Designing a nanobody against a CRM domain-containing protein

How can a binder cover a surface where acidic side chains lie beside nonpolar ones? Nonpolar groups gain from leaving water, whereas covered carboxylates need new partners. That is the problem posed by a patch of helices and loops on the target, a CRM domain-containing protein from Bacillota.

Target sequence: MLNSKQRTILKAKASVLDPVFQIGKNGITDTVLEEIDNALRARELIKVKVLKNCDYTARDIIGAVAEEVGAEPVQAIGNMIVLYRVSDKTGIKHVL

Starting nanobody sequence: EVQLVESGGGVVQPGGSLRLSCAASGFTISPLRMYWYRQAAGIERELIASISRRGNTNYVDSVKGRFTISRDNSENTMYLQMNSLRAEDTGLYYCAAFKRRDFSYEFYWGQGTLVTVSS

Predicted starting complex, target first:
């Protein structure tokens, strides 16, 4: 679980990130969760866009998505969710 | 039939307390993350608290320290203890579950229970 200092650092780092992909009309599927998992393993800190045609909002889903992929929910702002998960990938430069 | 039923709402004075319950039927809550949302008049429904399948809790800042979410998986029920209530806490309180259905994940909502904080 992240403390407030860690959250502040992660929010600052996330502010300059582009979304790695989008969640649209089909919502959260097994494929979407797998893509999120792969992105977290590669990058540790990711931003995902929730499109307007999705039936639920960034705030609705950030907690549930984070739990399904074992990530920390960092921020839901506008139509974006920010997720963090430490990676054991060899050679990775850790975000925290 | 999959159903969530909230109860425990009512009218209280500022500074008072209420305990909300969310009883689930037609499914078990034990493997699921569970949520409390609230909706004030004219405002979109907002997430206020959640509790993971393992009991880890999260709160929005406006309720942190005053509200406590908990679960009793043996009773298939989630709770929200609300203390130090304020006028701005007035609204319709919904419980929710986020669970897989067929090929995607969906929110399942209760009907809501009304909380009114007024003198």
């Amino acid at each position: 679980m992240l403390n407030s200092k860690q959250r502040t650092i992660l929010k600052a780092k996330a502010s300059v990130l582009d979304p790695v992909f989008q969640i649209g009309k089909n919502g959260i599927t097994d494929t979407v969760l797998e893509e999120i998992d792969n992105a977290l393993r590669a990058r540790e800190l990711i931003k995902v866009k929730v499109l307007k045609n999705c039936d639920y909002t960034a705030r609705d889903i950030i907690g549930a998505v984070a739990e399904e992929v074992g990530a920390e929910p960092v921020q839901a702002i506008g139509n974006m969710i920010v997720l963090y998960r430490v990676s054991d990938k060899t050679g990775i430069k850790h975000v925290l | 039939e999959v159903q969530l039923v909230e109860s425990g709402g009512g009218v209280v004075q500022p500074g008072g307390s209420l305990r909300l319950s969310c009883a689930a039927s037609g499914f078990t809550i034990s493997p699921l993350r569970m949520y409390w949302y609230r909706q004030a008049a004219g405002i979109e429904r907002e997430l206020i608290a959640s509790i993971s399948r393992r009991g880890n809790t999260n709160y929005v800042d406006s309720v942190k320290g005053r509200f406590t979410i908990s679960r009793d998986n043996s009773e298939n029920t989630m709770y929200l203890q609300m203390n130090s209530l304020r006028a701005e806490d007035t609204g319709l309180y919904y419980c929710a579950a986020f669970k897989r259905r067929d090929f995607s994940y969906e929110f399942y909502w209760g009907q809501g229970t009304l909380v009114t904080v007024s003198s």

All structures and binding effects are computed, and none has been tested experimentally. Numbering runs sequentially along each chain, not by an antibody scheme, and residues belong to the binder unless marked as the target's. Each mutant is made from and compared with the reference, the best design so far.

1. Would Phe98Ile make predicted binding worse or better? Result: Worse. In CDR3, Phe98 rests against target Ile28 and Ala64. The mutant has no reliable pose, perhaps because the smaller, branched isoleucine cannot span both.

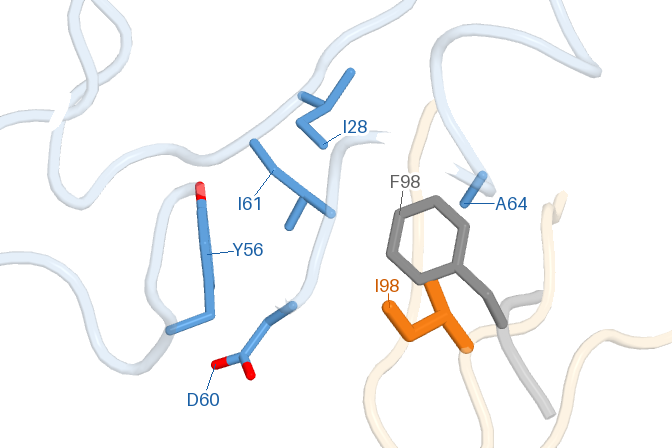
Phe98Ile near target Ile28 and Ala64, with the old side chain gray, the new one orange and target residues blue. In every panel, a dashed line is a polar contact in that particular model; the text goes by what most predictions agree on, which may be fewer bonds.

2. Does the mutant with Arg53His and Thr57Glu outperform the reference? Result: No, it is predicted to underperform. Neither CDR2 residue holds the target steadily beforehand, so contacts do not explain this. Making the binder more negative may suit an acidic site poorly.

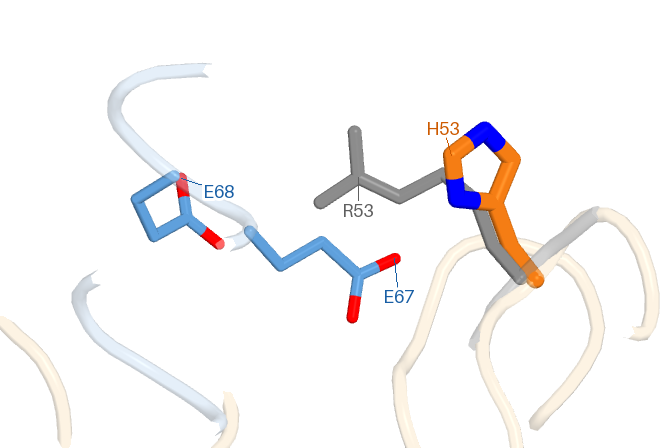
Arg53His with target Glu67 and Glu68.

3. Is the mutant with Arg33Lys, Ser52Tyr, Ser104Lys and Tyr105Met a worse binder than the reference? Result: Yes, it is modelled as worse. Arg33 in CDR1 pairs with target Glu67, while Tyr105 in CDR3 lies against target Ile28 and Leu33. Either loss could matter, but the mutant's placement is uncertain.

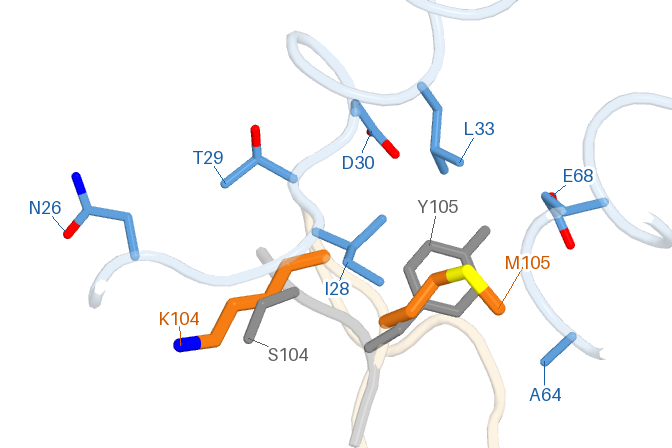
Tyr105Met and Ser104Lys with target Asn26, Ile28 and Leu33.

4. On a budget for improvements only, do Arg33Asn, Arg100Leu, Phe103Trp and Tyr105Trp together qualify? Result: They don't; predicted binding goes down. Arg33 and Arg100 form salt bridges with target Glu67 and Asp30, respectively. Neutral replacements cannot keep these, although the two bulky tryptophans may also contribute.

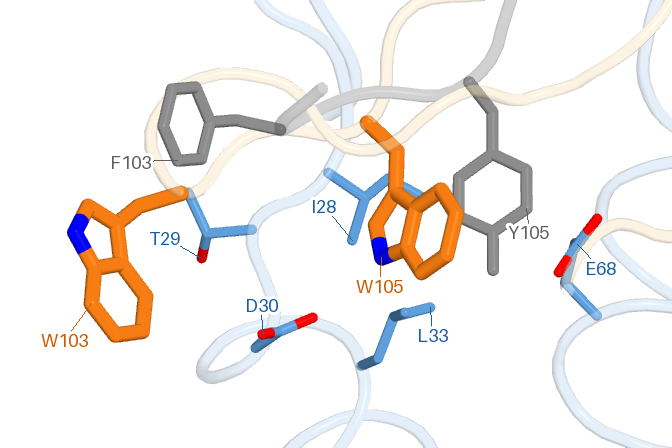
Tyr105Trp and Phe103Trp with target Ile28, Asp30 and Leu33.

5. Could Tyr35Phe with Ser104Asp cost the binder some grip? Result: Yes, the modelled grip loosens. Tyr35 in CDR1 touches target Ala64, and Ser104 in CDR3 grazes the target loop around Ile28. The missing hydroxyl at 35 or the added acid could be responsible.

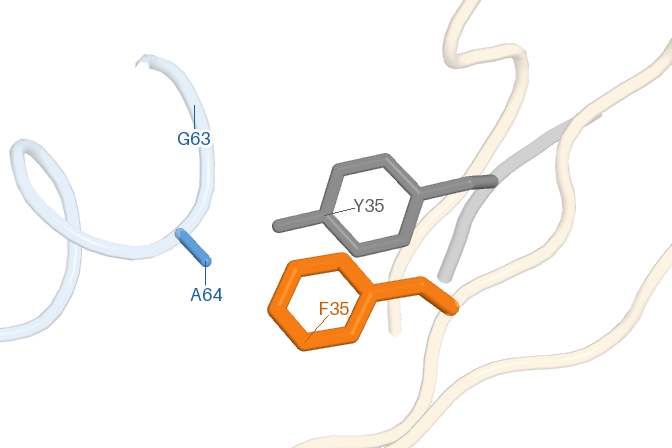
Tyr35Phe with target Gly63 and Ala64.

6. Could you say whether Phe103Asn with Ser104Asp is favourable? Result: No, it is predicted to be unfavourable. Both original CDR3 residues only brush the target near Thr29, and the mutant finds no dependable pose. Aspartate is again a suspect, but is not tested alone.

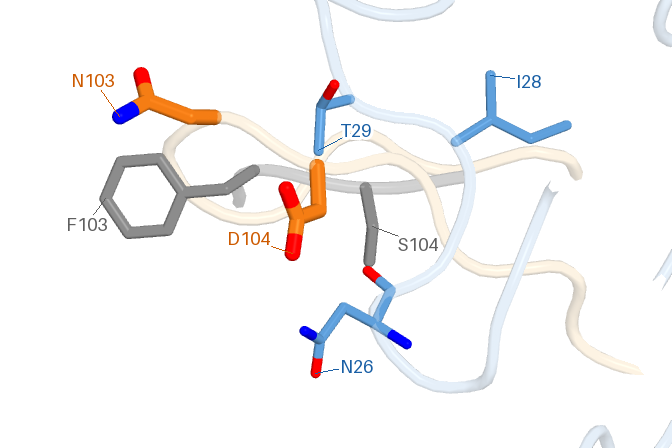
Ser104Asp and Phe103Asn with target Asn26, Ile28 and Thr29.

7. Would Tyr35Trp, Phe98Arg, Ser104Tyr and Phe107Val make binding worse or better? Result: Worse, by prediction. Phe98 covers target Ile28 and Ala64, and Phe107 in CDR3 covers target Asp60 and Ile61. A charge and a shorter side chain probably fit this largely nonpolar patch less well.

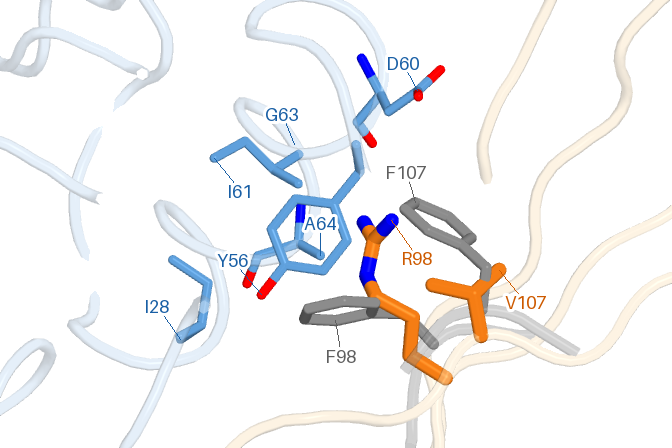
Phe98Arg and Phe107Val with target Ile28, Ile61 and Ala64.

8. Does the mutant with Arg53Lys and Ser104Arg outperform the reference? Result: Yes, it is predicted to, and it replaces the starting design as the reference. Where serine hardly reached, Arg104 hydrogen-bonds to the backbone of target Lys25 and forms a salt bridge with target Asp55. Framework Arg45 also gains a bridge to target Asp60. Position 53 has no steady contact before or after, so the long cation at 104 seems the likelier cause.

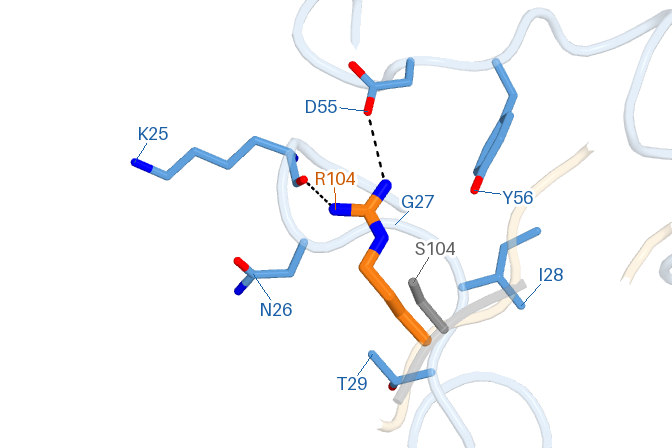
Ser104Arg with target Lys25, Asn26 and Asp55.

9. Is the mutant with Tyr35His, Phe98Tyr, Arg100His and Phe107Tyr worse than the reference? Result: Yes, far worse in predicted binding. Mostly neutral histidine is a poor substitute in the salt bridge from Arg100 to target Asp30, and hydroxyls at 98 and 107 may be costly to bury near target Ala64. No trustworthy pose is available to check either idea.

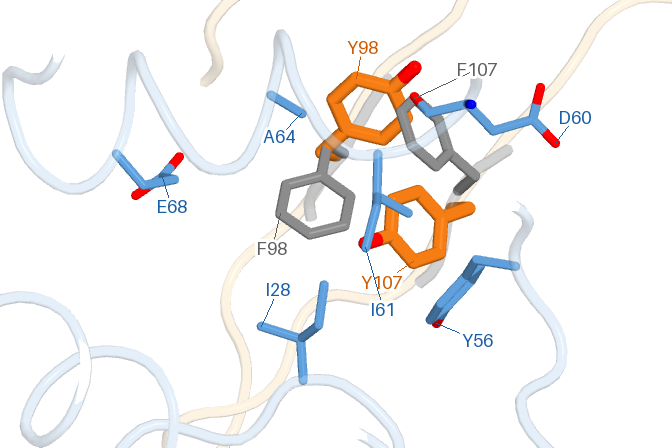
Phe107Tyr and Phe98Tyr with target Ile28, Tyr56 and Ala64.

10. If only improvements are affordable, does Tyr35Arg with Ser50Tyr qualify? Result: It doesn't; computed binding falls sharply. Tyr35 sits against target Ala64, and Ser50 hydrogen-bonds to target Glu67. Arginine brings charge to a nonpolar contact, while tyrosine may crowd the space that serine fits.

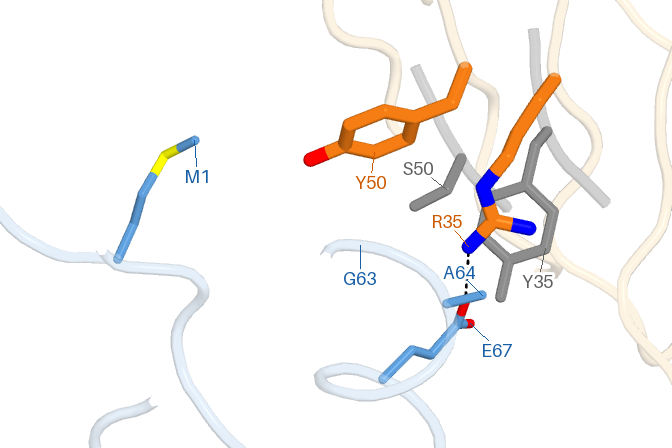
Tyr35Arg and Ser50Tyr with target Ala64 and Glu67.

11. Could Arg100Asn, Arg104Asp, Tyr105Arg and Phe107Leu weaken the binder's grip? Result: Yes, the predicted grip loosens greatly. CDR3 gives up the arginines paired with target Asp30 and Asp55, plus the rings covering target Ile28 and Ile61. Asp104 may also repel target Asp55, but these effects cannot be separated.

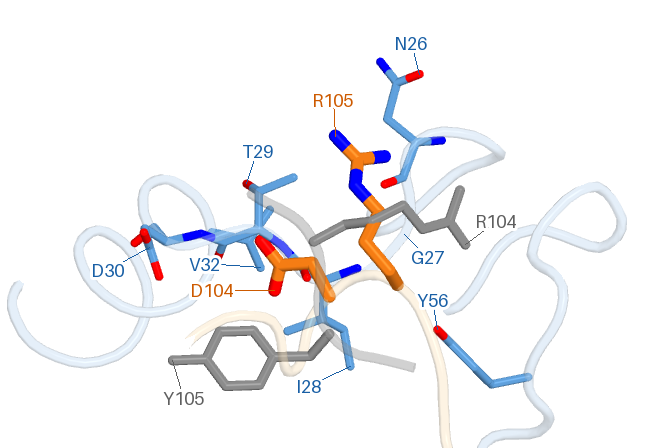
Tyr105Arg and Arg104Asp with target Asn26, Ile28 and Tyr56.

12. May I ask whether Tyr35Lys with Ser50Arg is favourable? Result: No, it is computed to be strongly unfavourable. The residues meeting target Ala64 and Glu67 both become long cations, and the binder can no longer be placed with confidence. Positive charge apparently needs the right position, even on an acidic surface.

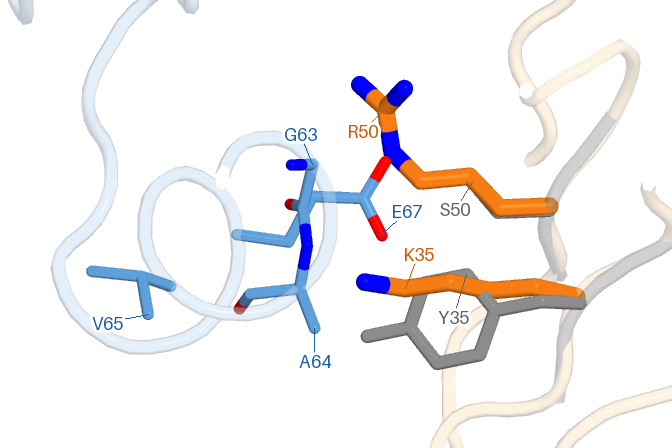
Ser50Arg and Tyr35Lys with target Ala64 and Glu67.

13. Would Arg33Tyr make binding worse or better? Result: Far better, by prediction, and this mutant becomes the reference. Position 33 trades its salt bridge with target Glu67 for packing against target Gly63 and Ala64, small residues that plausibly leave room for a flat ring on the helix. The binder shifts: Tyr35 leaves target Ala64 to hydrogen-bond with the backbone of target Asp60, and framework Tyr37 switches from that residue's backbone to its side chain. Ser52 gains a hydrogen bond to target Glu67, while Arg45 loses its salt bridge.

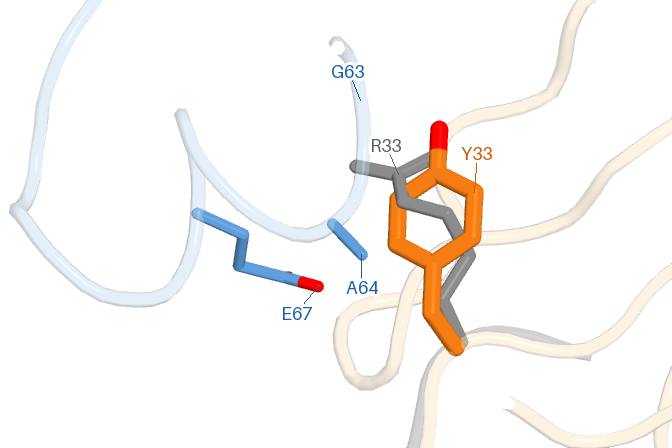
Arg33Tyr with target Gly63, Ala64 and Glu67.

14. Does the mutant with Ser52Arg, Arg54Tyr, Phe98Leu and Phe107Arg outperform the reference? Result: No, it is predicted to underperform badly. Ser52 and Arg54 in CDR2 both hold target Glu67, while both phenylalanines meet target Tyr56 and Ile61. Disturbing polar and nonpolar contacts together may be why no clear pose emerges.

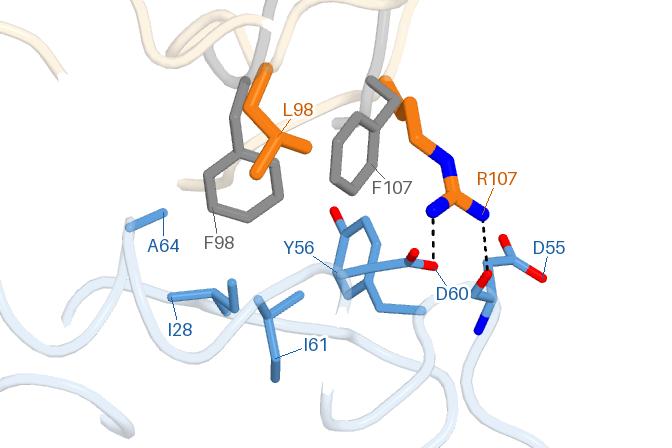
Phe107Arg and Phe98Leu with target Ile28, Tyr56 and Ile61.

15. Is the Glu106Pro mutant worse than the reference? Result: Yes, predicted binding is far worse. Neither residue at this CDR3 position contacts the target steadily, yet Arg104 loses its hold on target Asp55 and Tyr56. Proline restricts the backbone and may reshape the loop unfavourably in this particular sequence.

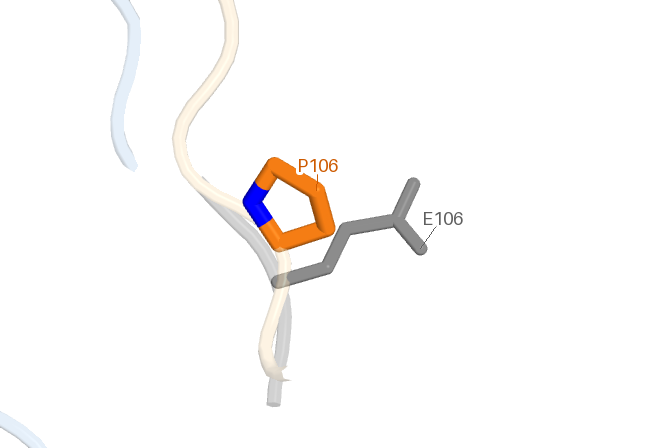
Glu106Pro, with no target residue near enough to draw.

16. With funds only for improvements, do Leu32Asn, Phe103Thr, Glu106Pro and Phe107Ile together qualify? Result: They do; predicted binding goes up, and all four enter the reference. Thr103 makes a backbone-to-backbone hydrogen bond with target Asp30, which phenylalanine only skimmed. Ile107 keeps target Tyr56 but gives up target Asp60 and Ile61, as Tyr35 and Tyr37 settle against that aspartate. Pro106 grazes target Tyr56, and position 32 in CDR1 still has no steady contact. Arg104 loses the same contacts as in mutant 15 but now hydrogen-bonds to target Asn26, suggesting that proline's effect depends on its neighbours.

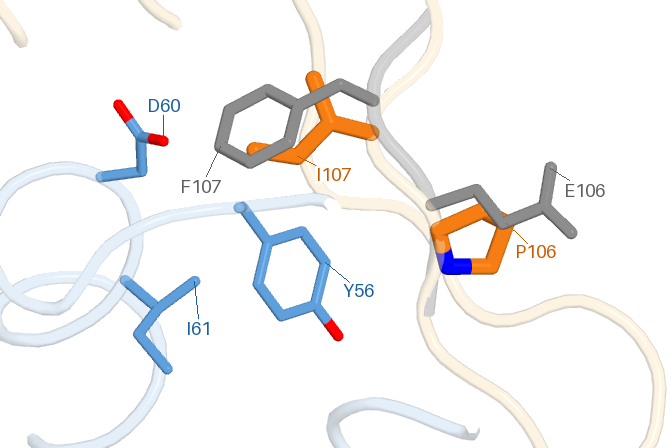
Phe107Ile and Glu106Pro with target Tyr56, Asp60 and Ile61.

17. Could Arg54Asn with Arg104Ser cost some grip? Result: Yes, the computed grip loosens. The salt bridge from position 54 to target Glu67 fades to a glancing touch, and position 104 lets go of target Asn26, merely brushing target Ile28 and Thr29. Lost reach or charge at either position could explain this.

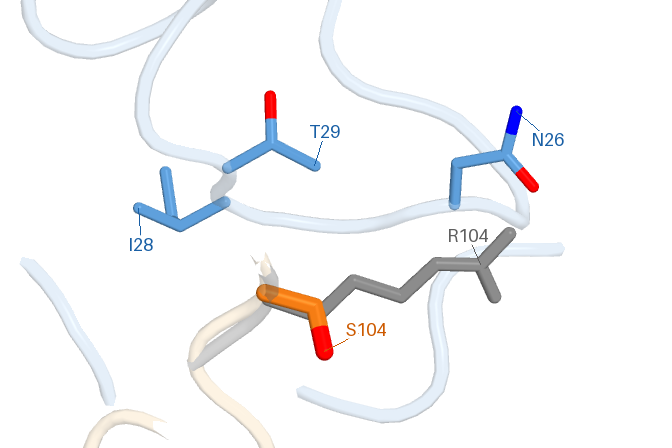
Arg104Ser with target Asn26, Ile28 and Thr29.

18. Could you tell me whether Tyr33Trp, Ser52Asn, Arg54Ser and Thr103Ile are favourable together? Result: No, the prediction is strongly unfavourable. Tryptophan may be too large for tyrosine's place over target Gly63 and Ala64, and two partners of target Glu67 change at once. The mutant's pose is too uncertain to assign a cause.

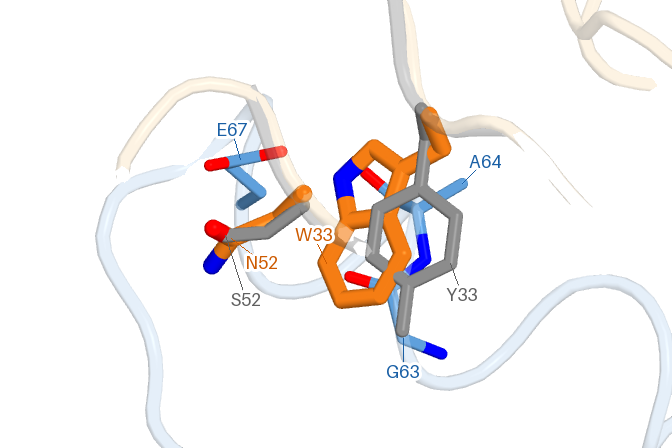
Tyr33Trp and Ser52Asn with target Gly63, Ala64 and Glu67.

The best design is mutant 16, which carries Leu32Asn, Arg33Tyr, Arg53Lys, Phe103Thr, Ser104Arg, Glu106Pro and Phe107Ile. Its interface is confidently modelled, and it is predicted to bind far better than the start.

Final sequence: EVQLVESGGGVVQPGGSLRLSCAASGFTISPNYMYWYRQAAGIERELIASISKRGNTNYVDSVKGRFTISRDNSENTMYLQMNSLRAEDTGLYYCAAFKRRDTRYPIYWGQGTLVTVSS

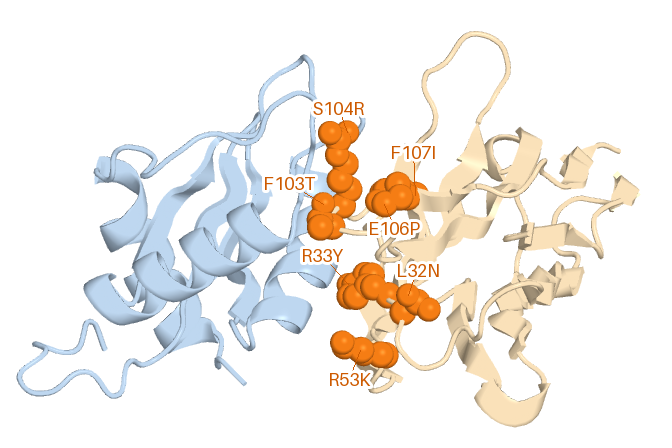
The final complex, with the target pale blue, the binder pale orange and side chains that differ from the start as orange spheres.

What does this target want from a binder? The predictions favour an aromatic centre: Tyr33 over target Gly63 and Ala64, Tyr35 and Tyr37 hydrogen-bonding to target Asp60, Phe98 across target Ile28 and Ala64, and Tyr105 against target Ile28 and Leu33. Of these, only Tyr33 is a gain isolated by a single mutation. Nearby, a nonpolar residue at 107 meets target Tyr56, and the backbones of 103 and 105 pair with those of target Asp30 and Ile28.

Around this centre, they favour well-placed polar partners: Arg100 for target Asp30, Ser52 and Arg54 for target Glu67, Lys53 for target Glu68, and Arg104 for target Asn26. They disfavour isoleucine at 98 and proline introduced alone at 106. Charges at 35, 98, 105 or 107, bulk at 50 and aspartate at 104 also look worth avoiding, although that evidence comes only from combined mutations.